# Designing a nanobody against a C-type lysozyme inhibitor domain

The target is a C-type lysozyme inhibitor domain-containing protein from an unclassified *Thioclava*.

Target sequence: MLTATYHCERGAEVHAAYLNDTDPQRAVVFLQGRLVVMSHIRSADGAKYAEDGEGEAGYVWWTRGAQAMLDWIAEDGEVQPLLRACRQE

Starting nanobody, numbered sequentially from its first residue: QVQLVETGGGLVQAGGSLRLSCAASGNISSFISLGWYRQAPGKQRELVAAINAGGVTKYADSVQGRFTISRDNAKNAVYLQMNSLTPEDTAVYFCNARALSDWDEPGVYKYWGQGTQVTVSS

Folding the sequences together gives this model.
Amino acid sequence: MLTATYHCERGAEVHAAYLNDTDPQRAVVFLQGRLVVMSHIRSADGAKYAEDGEGEAGYVWWTRGAQAMLDWIAEDGEVQPLLRACRQE
Amino acid sequence: QVQLVETGGGLVQAGGSLRLSCAASGNISSFISLGWYRQAPGKQRELVAAINAGGVTKYADSVQGRFTISRDNAKNAVYLQMNSLTPEDTAVYFCNARALSDWDEPGVYKYWGQGTQVTVSS
């Protein structure tokens, strides 16, 4: 398990734990007072993690090197940006 | 471009079973969800079953307990086992996949197969 802290715009701070020995690999991100479990999505560049929920909506955590982004995907597929300028300590 | 191809449809008597398969040209580990929808003549396309990257499944109420969705990443395929079929299950069944775009242009893409006919006789 690897952990990381990211500093983002407007003073936001994101804590993530990466579980690389599970199938699928997972990220656990602390958001809105709860831990959000996300499954890794195969990607050519960086890493993508999508929240495991029964609905079509959910969080997506994107990483590339030391950079990261947080989006909310609405039920209709619309991407709502939440944090766009996160950088690992 | 992702292509989805459904197989396994056909004619079956009520009470029977069928197994649908969906083969993908892209790697299914790249999709946030895979699923089956169906459309009967004159009706709207409706969700039948879906499975996400974490293995969480969802079923329409009308098929709960009778149908099972599964995925096999090694075979790059998703399946729908349909048991205890009734004439109300008659429809064209479509495979569906949802994928995240790339870092530079975040978005969600949806892909559809051509569909396979399932006909359940009484």
């Amino acid at each position: 398990m690897l952990t990381a802290t990211y500093h983002c715009e407007r003073g936001a701070e994101v804590h993530a734990a990466y579980l690389n020995d599970t199938d699928p690999q997972r990220a656990v991100v602390f958001l809105q007072g709860r831990l959000v479990v996300m499954s890794h999505i195969r990607s050519a560049d960086g890493a993508k993690y999508a929240e495991d929920g029964e609905g079509e909506a959910g969080y997506v955590w994107w990483t590339r090197g030391a950079q990261a982004m947080l989006d909310w995907i609405a039920e209709d597929g619309e991407v709502q940006p939440l944090l766009r300028a996160c950088r690992q300590e | 471009q992702v292509q989805l191809v459904e197989t396994g449809g056909g004619l079956v008597q009520a009470g029977g079973s069928l197994r649908l398969s969906c083969a993908a040209s892209g790697n299914i580990s790249s999709f946030i969800s895979l699923g089956w929808y169906r459309q009967a003549p004159g009706k709207q396309r409706e969700l039948v079953a879906a499975i996400n990257a974490g293995g969480v499944t969802k079923y329409a109420d009308s098929v709960q307990g009778r149908f099972t969705i599964s995925r096999d990443n090694a075979k790059n395929a998703v399946y729908l086992q349909m048991n205890s079929l009734t004439p109300e299950d008659t429809a064209v069944y479509f495979c569906n996949a949802r994928a995240l775009s790339d870092w530079d242009e975040p978005g969600v893409y949806k892909y559809w197969g051509q569909g396979t006919q399932v006909t359940v006789s009484s």

Every structure and every binding effect described here is computed; none has been measured.

## The CDR2 loop and the tip of CDR3

The first variant combines four replacements: asparagine in place of Gly54, tyrosine in place of Lys58, threonine in place of Asp102 and alanine in place of Gly107. Together they are predicted to weaken binding, so the starting design remains the parent. In CDR2, Asn54 gains hydrogen bonds to target Ser39 and Asp52, and Tyr58 packs against Gly55, where Gly54 and Lys58 made only slight contact. In CDR3, Thr102 loses the salt bridge that Asp102 makes with target Lys48, and the neighboring Leu100 loses its backbone hydrogen bond to the same lysine. Ser29 also lets go of target Arg42. Perhaps the new polar contacts do not repay these losses, but four simultaneous changes leave the cause open.

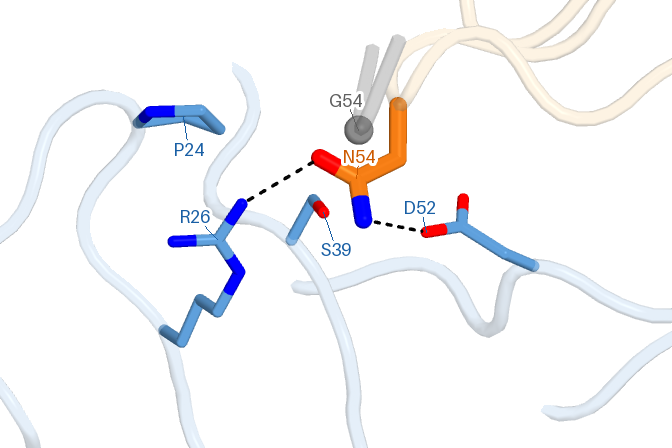
The replacement of Gly54 by asparagine, with the old side chain in gray, the new one in orange and target residues Pro24, Arg26, Ser39 and Asp52 in blue. Here and below, any dashes link polar atoms that lie close in one sampled model; a bond that most other predictions lack is treated as absent in the text.

Next come phenylalanine in place of Trp103 and threonine in place of Gly107, both in CDR3. This pair is predicted to strengthen binding and becomes the new parent. Trp103 lies across target Trp62, Thr63, Arg64, Gln67, Ala68 and Met69; Phe103 keeps all of these except Ala68. Residue 107 touches Trp62 and Val79 only lightly before and after. The salt bridge between Asp102 and target Lys48 disappears here too, so its loss need not be costly. A smaller aromatic ring may simply suit this surface better, though the contacts do not prove it.

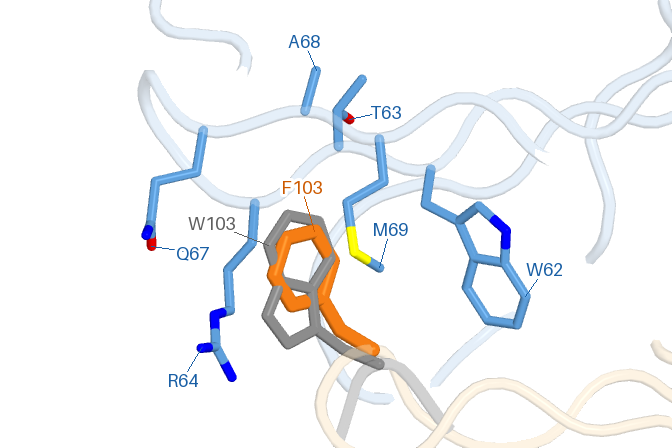
Phenylalanine in place of Trp103, beside target residues Trp62, Thr63, Arg64, Gln67, Ala68 and Met69.

Another four-part variant places leucine at Ile32, glycine at Asn52, leucine at Asp102 and leucine at Phe103. It is predicted to weaken binding greatly, and the parent is kept. The nanobody shifts on the target, and Leu103 has no stable contact where Phe103 had a broad one. Gly52 cannot make the side-chain hydrogen bond that Asn52 offers to the backbone of target Gly53. Leu32 still reaches Ile41 but trades Ala50 for Ile73, while Leu102 packs on Lys48 and Trp62. Losing the aromatic ring at 103 is a likely contributor, though not an isolated one.

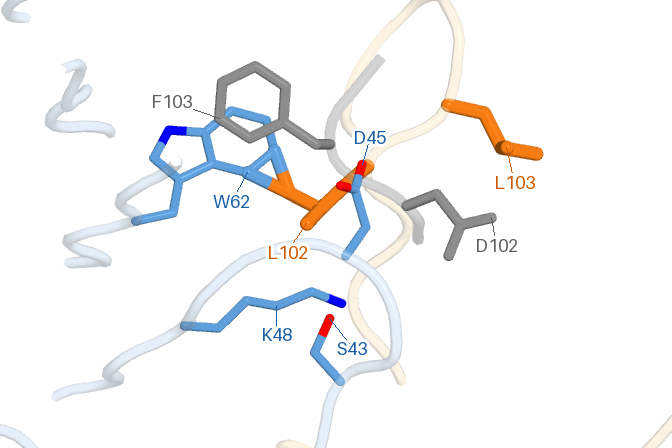
Leucine in place of Phe103 and of Asp102, with the old binder laid onto the new pose and target residues Ser43, Asp45, Lys48 and Trp62 shown.

## The Asp52 loop and the Ile73 patch

Here glutamate replaces Val56 in CDR2 and alanine replaces Val108 in CDR3. The pair is predicted to weaken binding by a large margin, so the parent stands. Val56 packs on target Asp52 and Glu54. Glu56 still packs on Asp52 and adds a side-chain hydrogen bond to the backbone of Gly53, but it brings a negative charge close to that of Asp52. Ala108 gives up the packing of Val108 on Ile73 and Gly77, and Lys58 loses its salt bridge with target Glu75. Repulsion between like charges is a plausible cause, but this variant does not separate the two replacements.

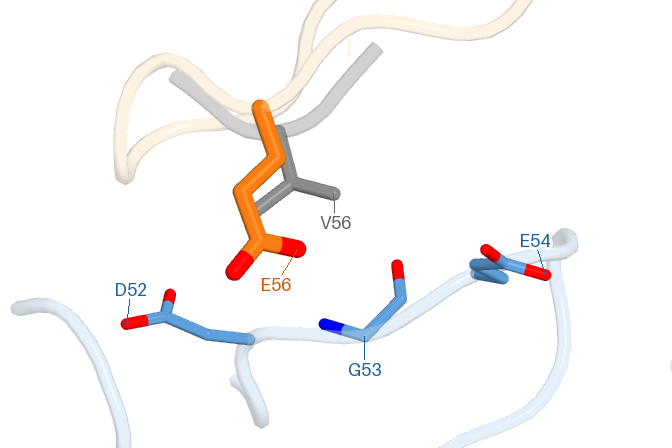
Glutamate in place of Val56, near target residues Asp52, Gly53 and Glu54.

Asparagine in place of Val108 is tried alone. It, too, is predicted to weaken binding greatly, and the parent does not change. Asn108 keeps its packing on target Gly77 and gains a side-chain hydrogen bond to that residue's backbone, but it no longer packs on Ile73. Elsewhere, Lys58 loses its salt bridge with Glu75 and Pro106 loses Met69. The likely reason is polarity: an amide is a poor match for a spot next to an isoleucine, even when it finds a hydrogen bond.

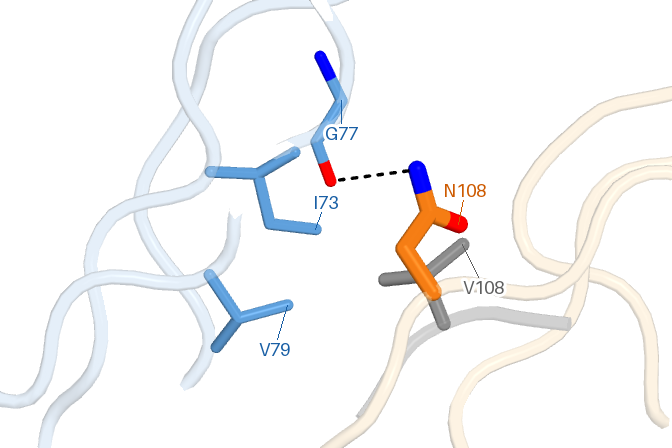
Asparagine in place of Val108, with target residues Ile73, Gly77 and Val79.

## Around Trp62 and Lys48

Four replacements arrive together: tryptophan for Ser30, tyrosine for Ala50, tyrosine for Phe103 and glutamine for Pro106. A large loss of binding is predicted, leaving the parent in place. Some contacts increase: Trp30 spreads over target Arg42, Ser43 and Ala44, Tyr50 packs on Gly55 and Glu56 and hydrogen-bonds to the backbone of Glu54 and Gly55, and Gln106 hydrogen-bonds to Lys48 and Asp71. Yet Tyr103 is left with only light contact to Trp62, and Leu100 moves off Lys48 and Trp62 onto Ile73. The added bulk and polarity may disturb the packing around Trp62, but no single replacement can be blamed.

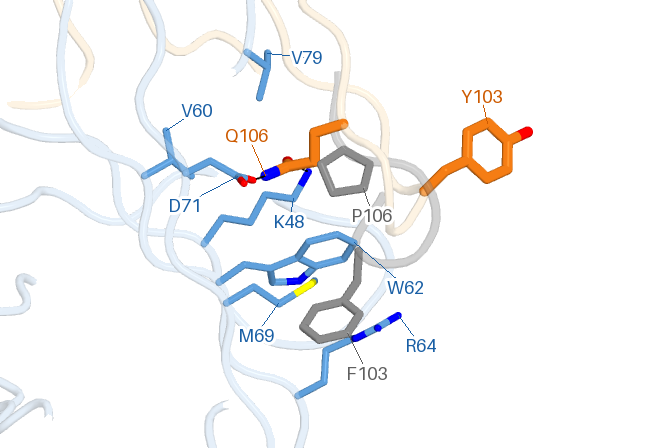
Glutamine in place of Pro106 and tyrosine in place of Phe103, among target residues Lys48, Val60, Trp62, Arg64, Met69, Asp71 and Val79.

Glutamine in place of Ser101, a single CDR3 replacement, is predicted to strengthen binding and is carried forward as the parent. The contacts do not explain the gain. Ser101 has a backbone hydrogen bond to target Lys48, whereas Gln101 only grazes Trp62. Ala53 picks up Ile41, but Ile32 loses Ala50, Phe103 loses Thr63, and the Arg98 side chain loses its hydrogen bond to the backbone of Glu56.

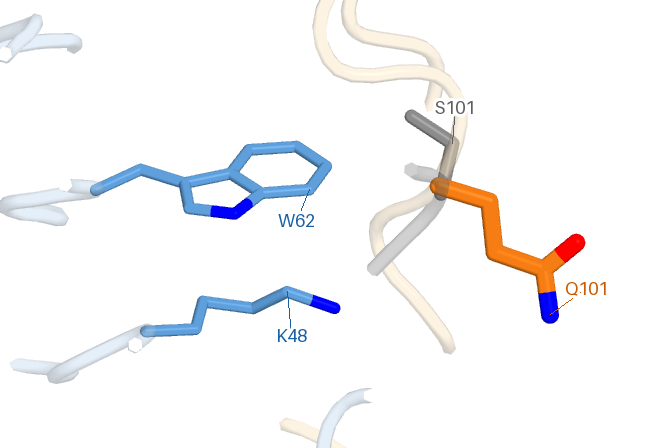
Glutamine in place of Ser101, with target residues Lys48 and Trp62.

## The Arg42 edge

Aspartate in place of Ser29, in CDR1, is predicted to leave binding about the same, and the parent is retained. Ser29 already shares a backbone-to-backbone hydrogen bond with target Arg42. Asp29 keeps it, packs on the arginine and adds a salt bridge. Opposite charges suit each other here, but the extra pairing brings no clear predicted benefit, and the contacts do not say why.

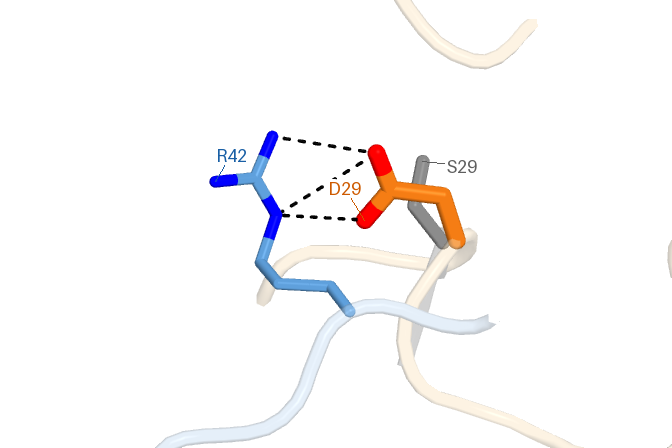
Aspartate in place of Ser29, facing target residue Arg42.

A broader variant puts tyrosine at Asn27, tyrosine at Ala53, arginine at Val56 and methionine at Gln101. It is predicted to weaken binding, and the parent remains. Tyr27 packs on target Arg42 just as Asn27 does. Tyr53 reaches well beyond Ala53, covering Pro24, Ser39, His40 and Ile41 and hydrogen-bonding to the backbone of His40. Arg56 hydrogen-bonds to the backbone of Asp52 but gives up Glu54 for Gly53. Met101 touches Trp62 as lightly as Gln101. Nothing in these contacts accounts for the loss; the lesson is that more contact does not guarantee better predicted binding.

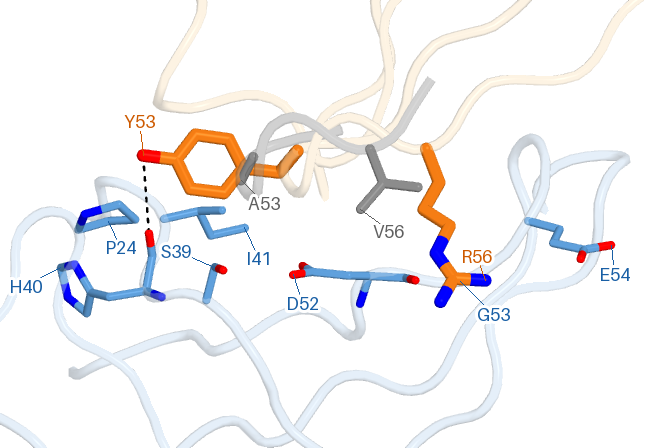
Tyrosine in place of Ala53 and arginine in place of Val56, near target residues Pro24, Ser39, His40, Ile41, Asp52, Gly53 and Glu54.

## From the Glu56 corner to Trp62

This variant sets valine at Ile32, asparagine at Arg98, methionine at Phe103 and histidine at Pro106. Binding is predicted to be far weaker, so the parent holds. The model cannot settle on a reliable placement, which means the new side chains have no contacts worth interpreting. In the parent, Arg98 forms a salt bridge with target Glu56, Phe103 packs on Trp62, Arg64 and Met69, Pro106 covers Trp62, Met69 and Arg84, and Ile32 meets Ile41. Removing a positive charge opposite Glu56 probably hurts, but the other three changes may matter as much.

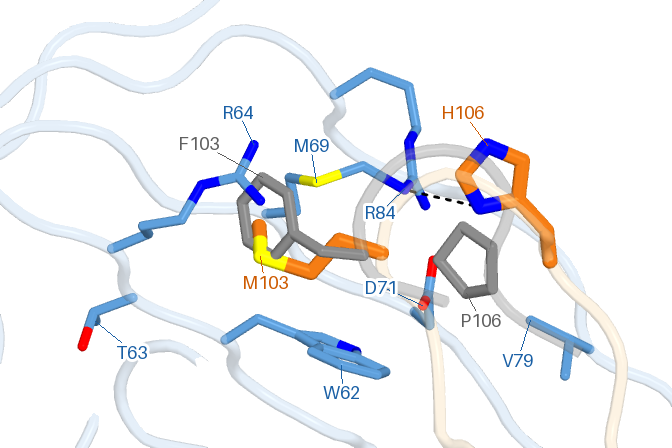
Methionine in place of Phe103 and histidine in place of Pro106, with target residues Trp62, Thr63, Arg64, Met69, Asp71, Val79 and Arg84.

Another set joins tyrosine in place of Ile32, arginine in place of Ser33, arginine in place of Lys58 and glycine in place of Gln101. It is predicted to strengthen binding and becomes the parent. Arg33 forms a salt bridge with target Glu56, which Ser33 barely met. Arg58 moves its charge pairing from Glu75 to Glu56. Tyr32 packs on both Ile41 and Ala50, and Gly101 regains a backbone hydrogen bond to Lys48. Phe103 also recovers Thr63, Gln67 and Ala68. Positive charge gathered around an acidic residue is a reasonable explanation, though the four contributions are not separated.

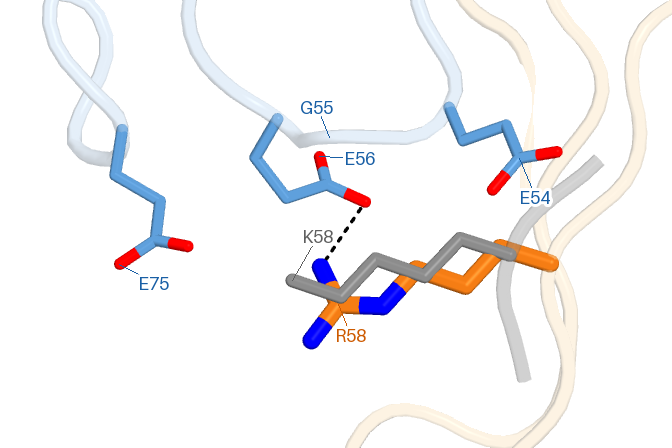
Arginine in place of Lys58, near target residues Glu54, Gly55, Glu56 and Glu75.

## Val79 and Arg42

Serine in place of Thr107 makes little predicted difference to binding, and the parent continues unchanged. Both side chains are small, both carry a hydroxyl, and both only brush target Trp62 and Val79. With so little contact at stake, a near-neutral result is unsurprising.

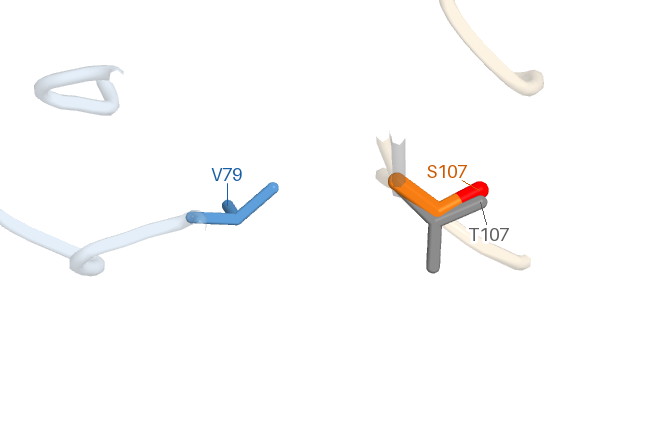
Serine in place of Thr107, beside target residue Val79.

Aspartate in place of Ser29 is tested again, now on the newer parent. Predicted binding is again about the same, and the parent is kept. As before, Asp29 retains the backbone hydrogen bond and packing on target Arg42 and adds a salt bridge. The neutral result therefore holds in two different parents.

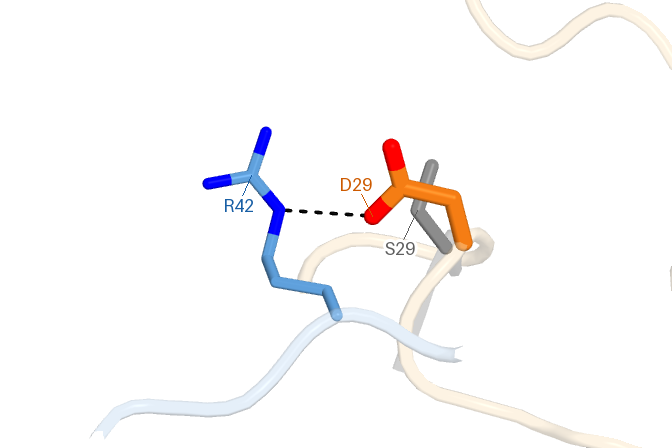
Aspartate in place of Ser29 on the newer parent, with target residue Arg42.

## Glu56, Trp62 and Ile73

Methionine replaces Arg58 while arginine replaces Phe103. The two are predicted to weaken binding greatly, and the parent stays. Met58 packs on target Glu54 but cannot form the salt bridge that Arg58 makes with Glu56. Arg103 still packs on Trp62, Arg64 and Met69 and hydrogen-bonds to Gln67, yet its positive charge sits close to that of Arg64, and Asp104 loses its own salt bridge with Arg64. Charge is the likely problem at both sites, in shares that cannot be told apart.

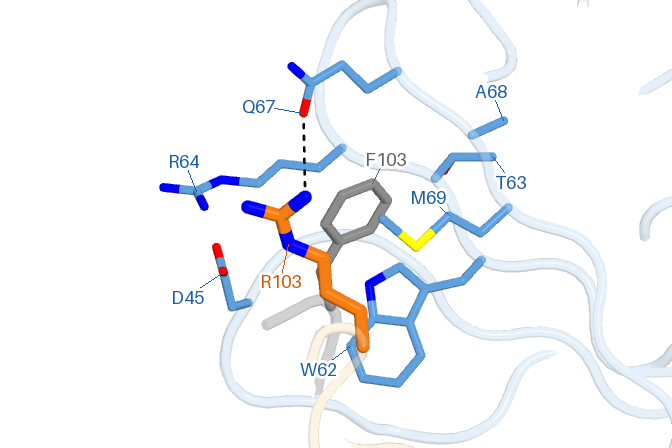
Arginine in place of Phe103, among target residues Asp45, Trp62, Thr63, Arg64, Gln67, Ala68 and Met69.

Alanine in place of Val108 now appears alone. Binding is predicted to be about the same, and the parent is not replaced. Ala108 loses the packing on target Ile73 and Gly77, keeping light contact with Gly77 and Val79, while Tyr32 gains Ile73. Unlike asparagine, alanine stays nonpolar, which may be why it is tolerated. The result also shifts suspicion toward Glu56 in the earlier pair, although that pair was built on a different parent.

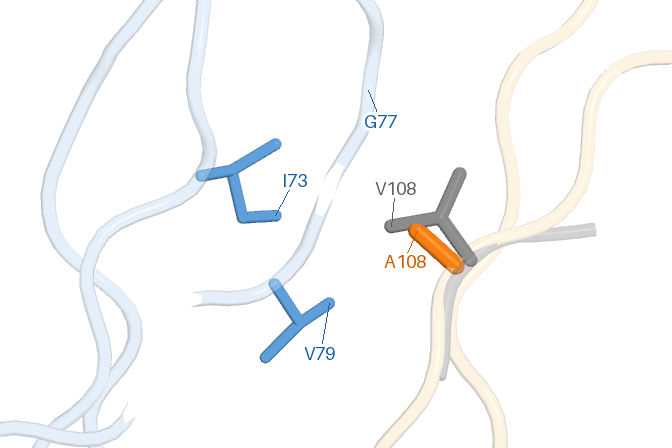
Alanine in place of Val108, with target residues Ile73, Gly77 and Val79.

The next variant brings proline for Ser30, tyrosine for Arg33, glycine for Pro106 and aspartate for Thr107. It is predicted to weaken binding by a wide margin, and the parent remains. Tyr33 still packs on target Glu56 and hydrogen-bonds to it, but the salt bridge is gone. Gly106 has only faint contact where Pro106 packs on Trp62 and Met69. Pro30 packs on Arg42, while Asn27 and Ser29 both lose that residue. Less nonpolar bulk at 106 may contribute, alongside three other changes.

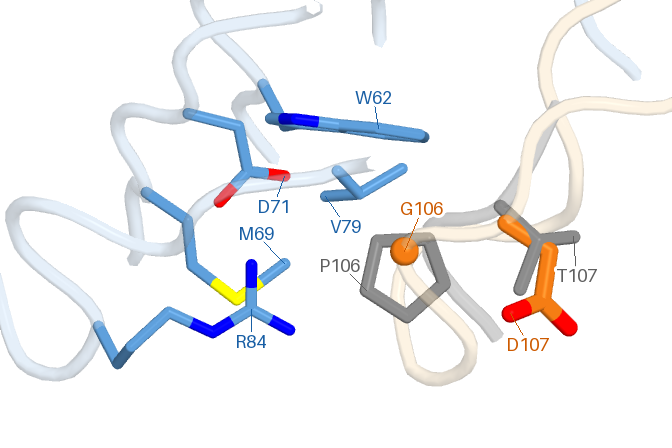
Glycine in place of Pro106 and aspartate in place of Thr107, near target residues Trp62, Met69, Asp71, Val79 and Arg84.

A further four-part variant has isoleucine at Phe31, arginine at Tyr32, serine at Arg33 and serine at Gly101. It is predicted to weaken binding, so the parent is unchanged. Arg32 keeps Tyr32's packing on target Ile41 and Ala50 and adds side-chain hydrogen bonds to the backbone of Glu51 and Glu56. Ser33 hydrogen-bonds to Glu56 but cannot replace Arg33's salt bridge. Ile31 touches Ile41 as lightly as Phe31, and Ser101 keeps the backbone hydrogen bond to Lys48. The lost charge pair at 33 is a plausible cause, not a proven one.

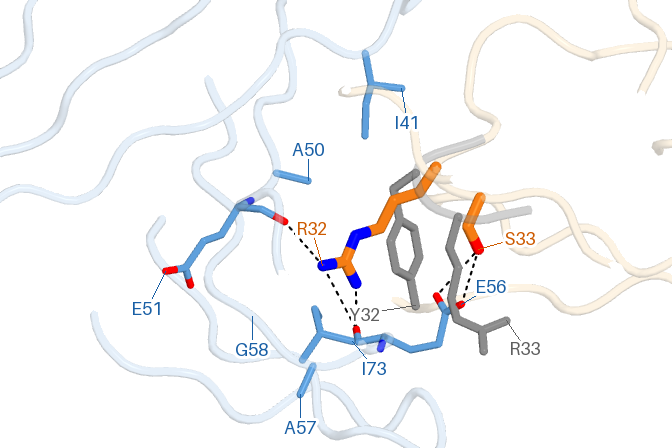
Arginine in place of Tyr32 and serine in place of Arg33, with target residues Ile41, Ala50, Glu51, Glu56, Ala57, Gly58 and Ile73.

## The overall best design

The best design is the parent that carries Tyr32, Arg33, Arg58, Gly101, Phe103 and Thr107. It is predicted to bind far more strongly than the starting nanobody, and its modelled interface is confident.

Final nanobody: QVQLVETGGGLVQAGGSLRLSCAASGNISSFYRLGWYRQAPGKQRELVAAINAGGVTRYADSVQGRFTISRDNAKNAVYLQMNSLTPEDTAVYFCNARALGDFDEPTVYKYWGQGTQVTVSS

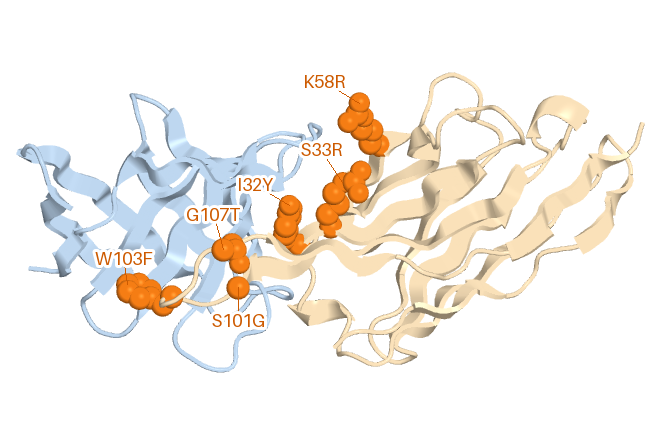
The whole final complex, with the target in pale blue, the binder in pale orange and the side chains that differ from the start as orange spheres.

## What this target wants from a binder

The predictions favor an aromatic, uncharged side chain at position 103, set against target Trp62, Arg64 and Met69. Phenylalanine is the best choice seen; leucine, tyrosine, methionine and arginine all appear in much weaker variants, though always with other replacements. Proline at 106 supports the same surface, and every variant that changes it is predicted to be far weaker, again never in isolation.

Around target Glu56, the predictions favor positive charge: arginine at 33 and 58, with Arg98 kept nearby. Acidic side chains are best avoided at position 56, which faces Asp52 and Glu54. Tyrosine at 32 suits the nonpolar contact with Ile41 and Ala50, but its own share of the gain is unknown.

Position 108, near Ile73 and Gly77, calls for a small nonpolar side chain. Valine and alanine are predicted to be nearly equal, while asparagine alone causes a large loss. Some positions are more forgiving: serine and aspartate perform alike at 29, as do threonine and serine at 107. Position 101 accepts serine, glutamine or glycine in successive parents, so its side chain seems to matter less.

Contact alone is a poor guide. Large side chains at 30, 50 and 53 gain contacts in variants that are nonetheless predicted to be weaker. The predictions favor protecting the Phe103 and Pro106 packing and the charge pairs at Glu56 before adding reach elsewhere.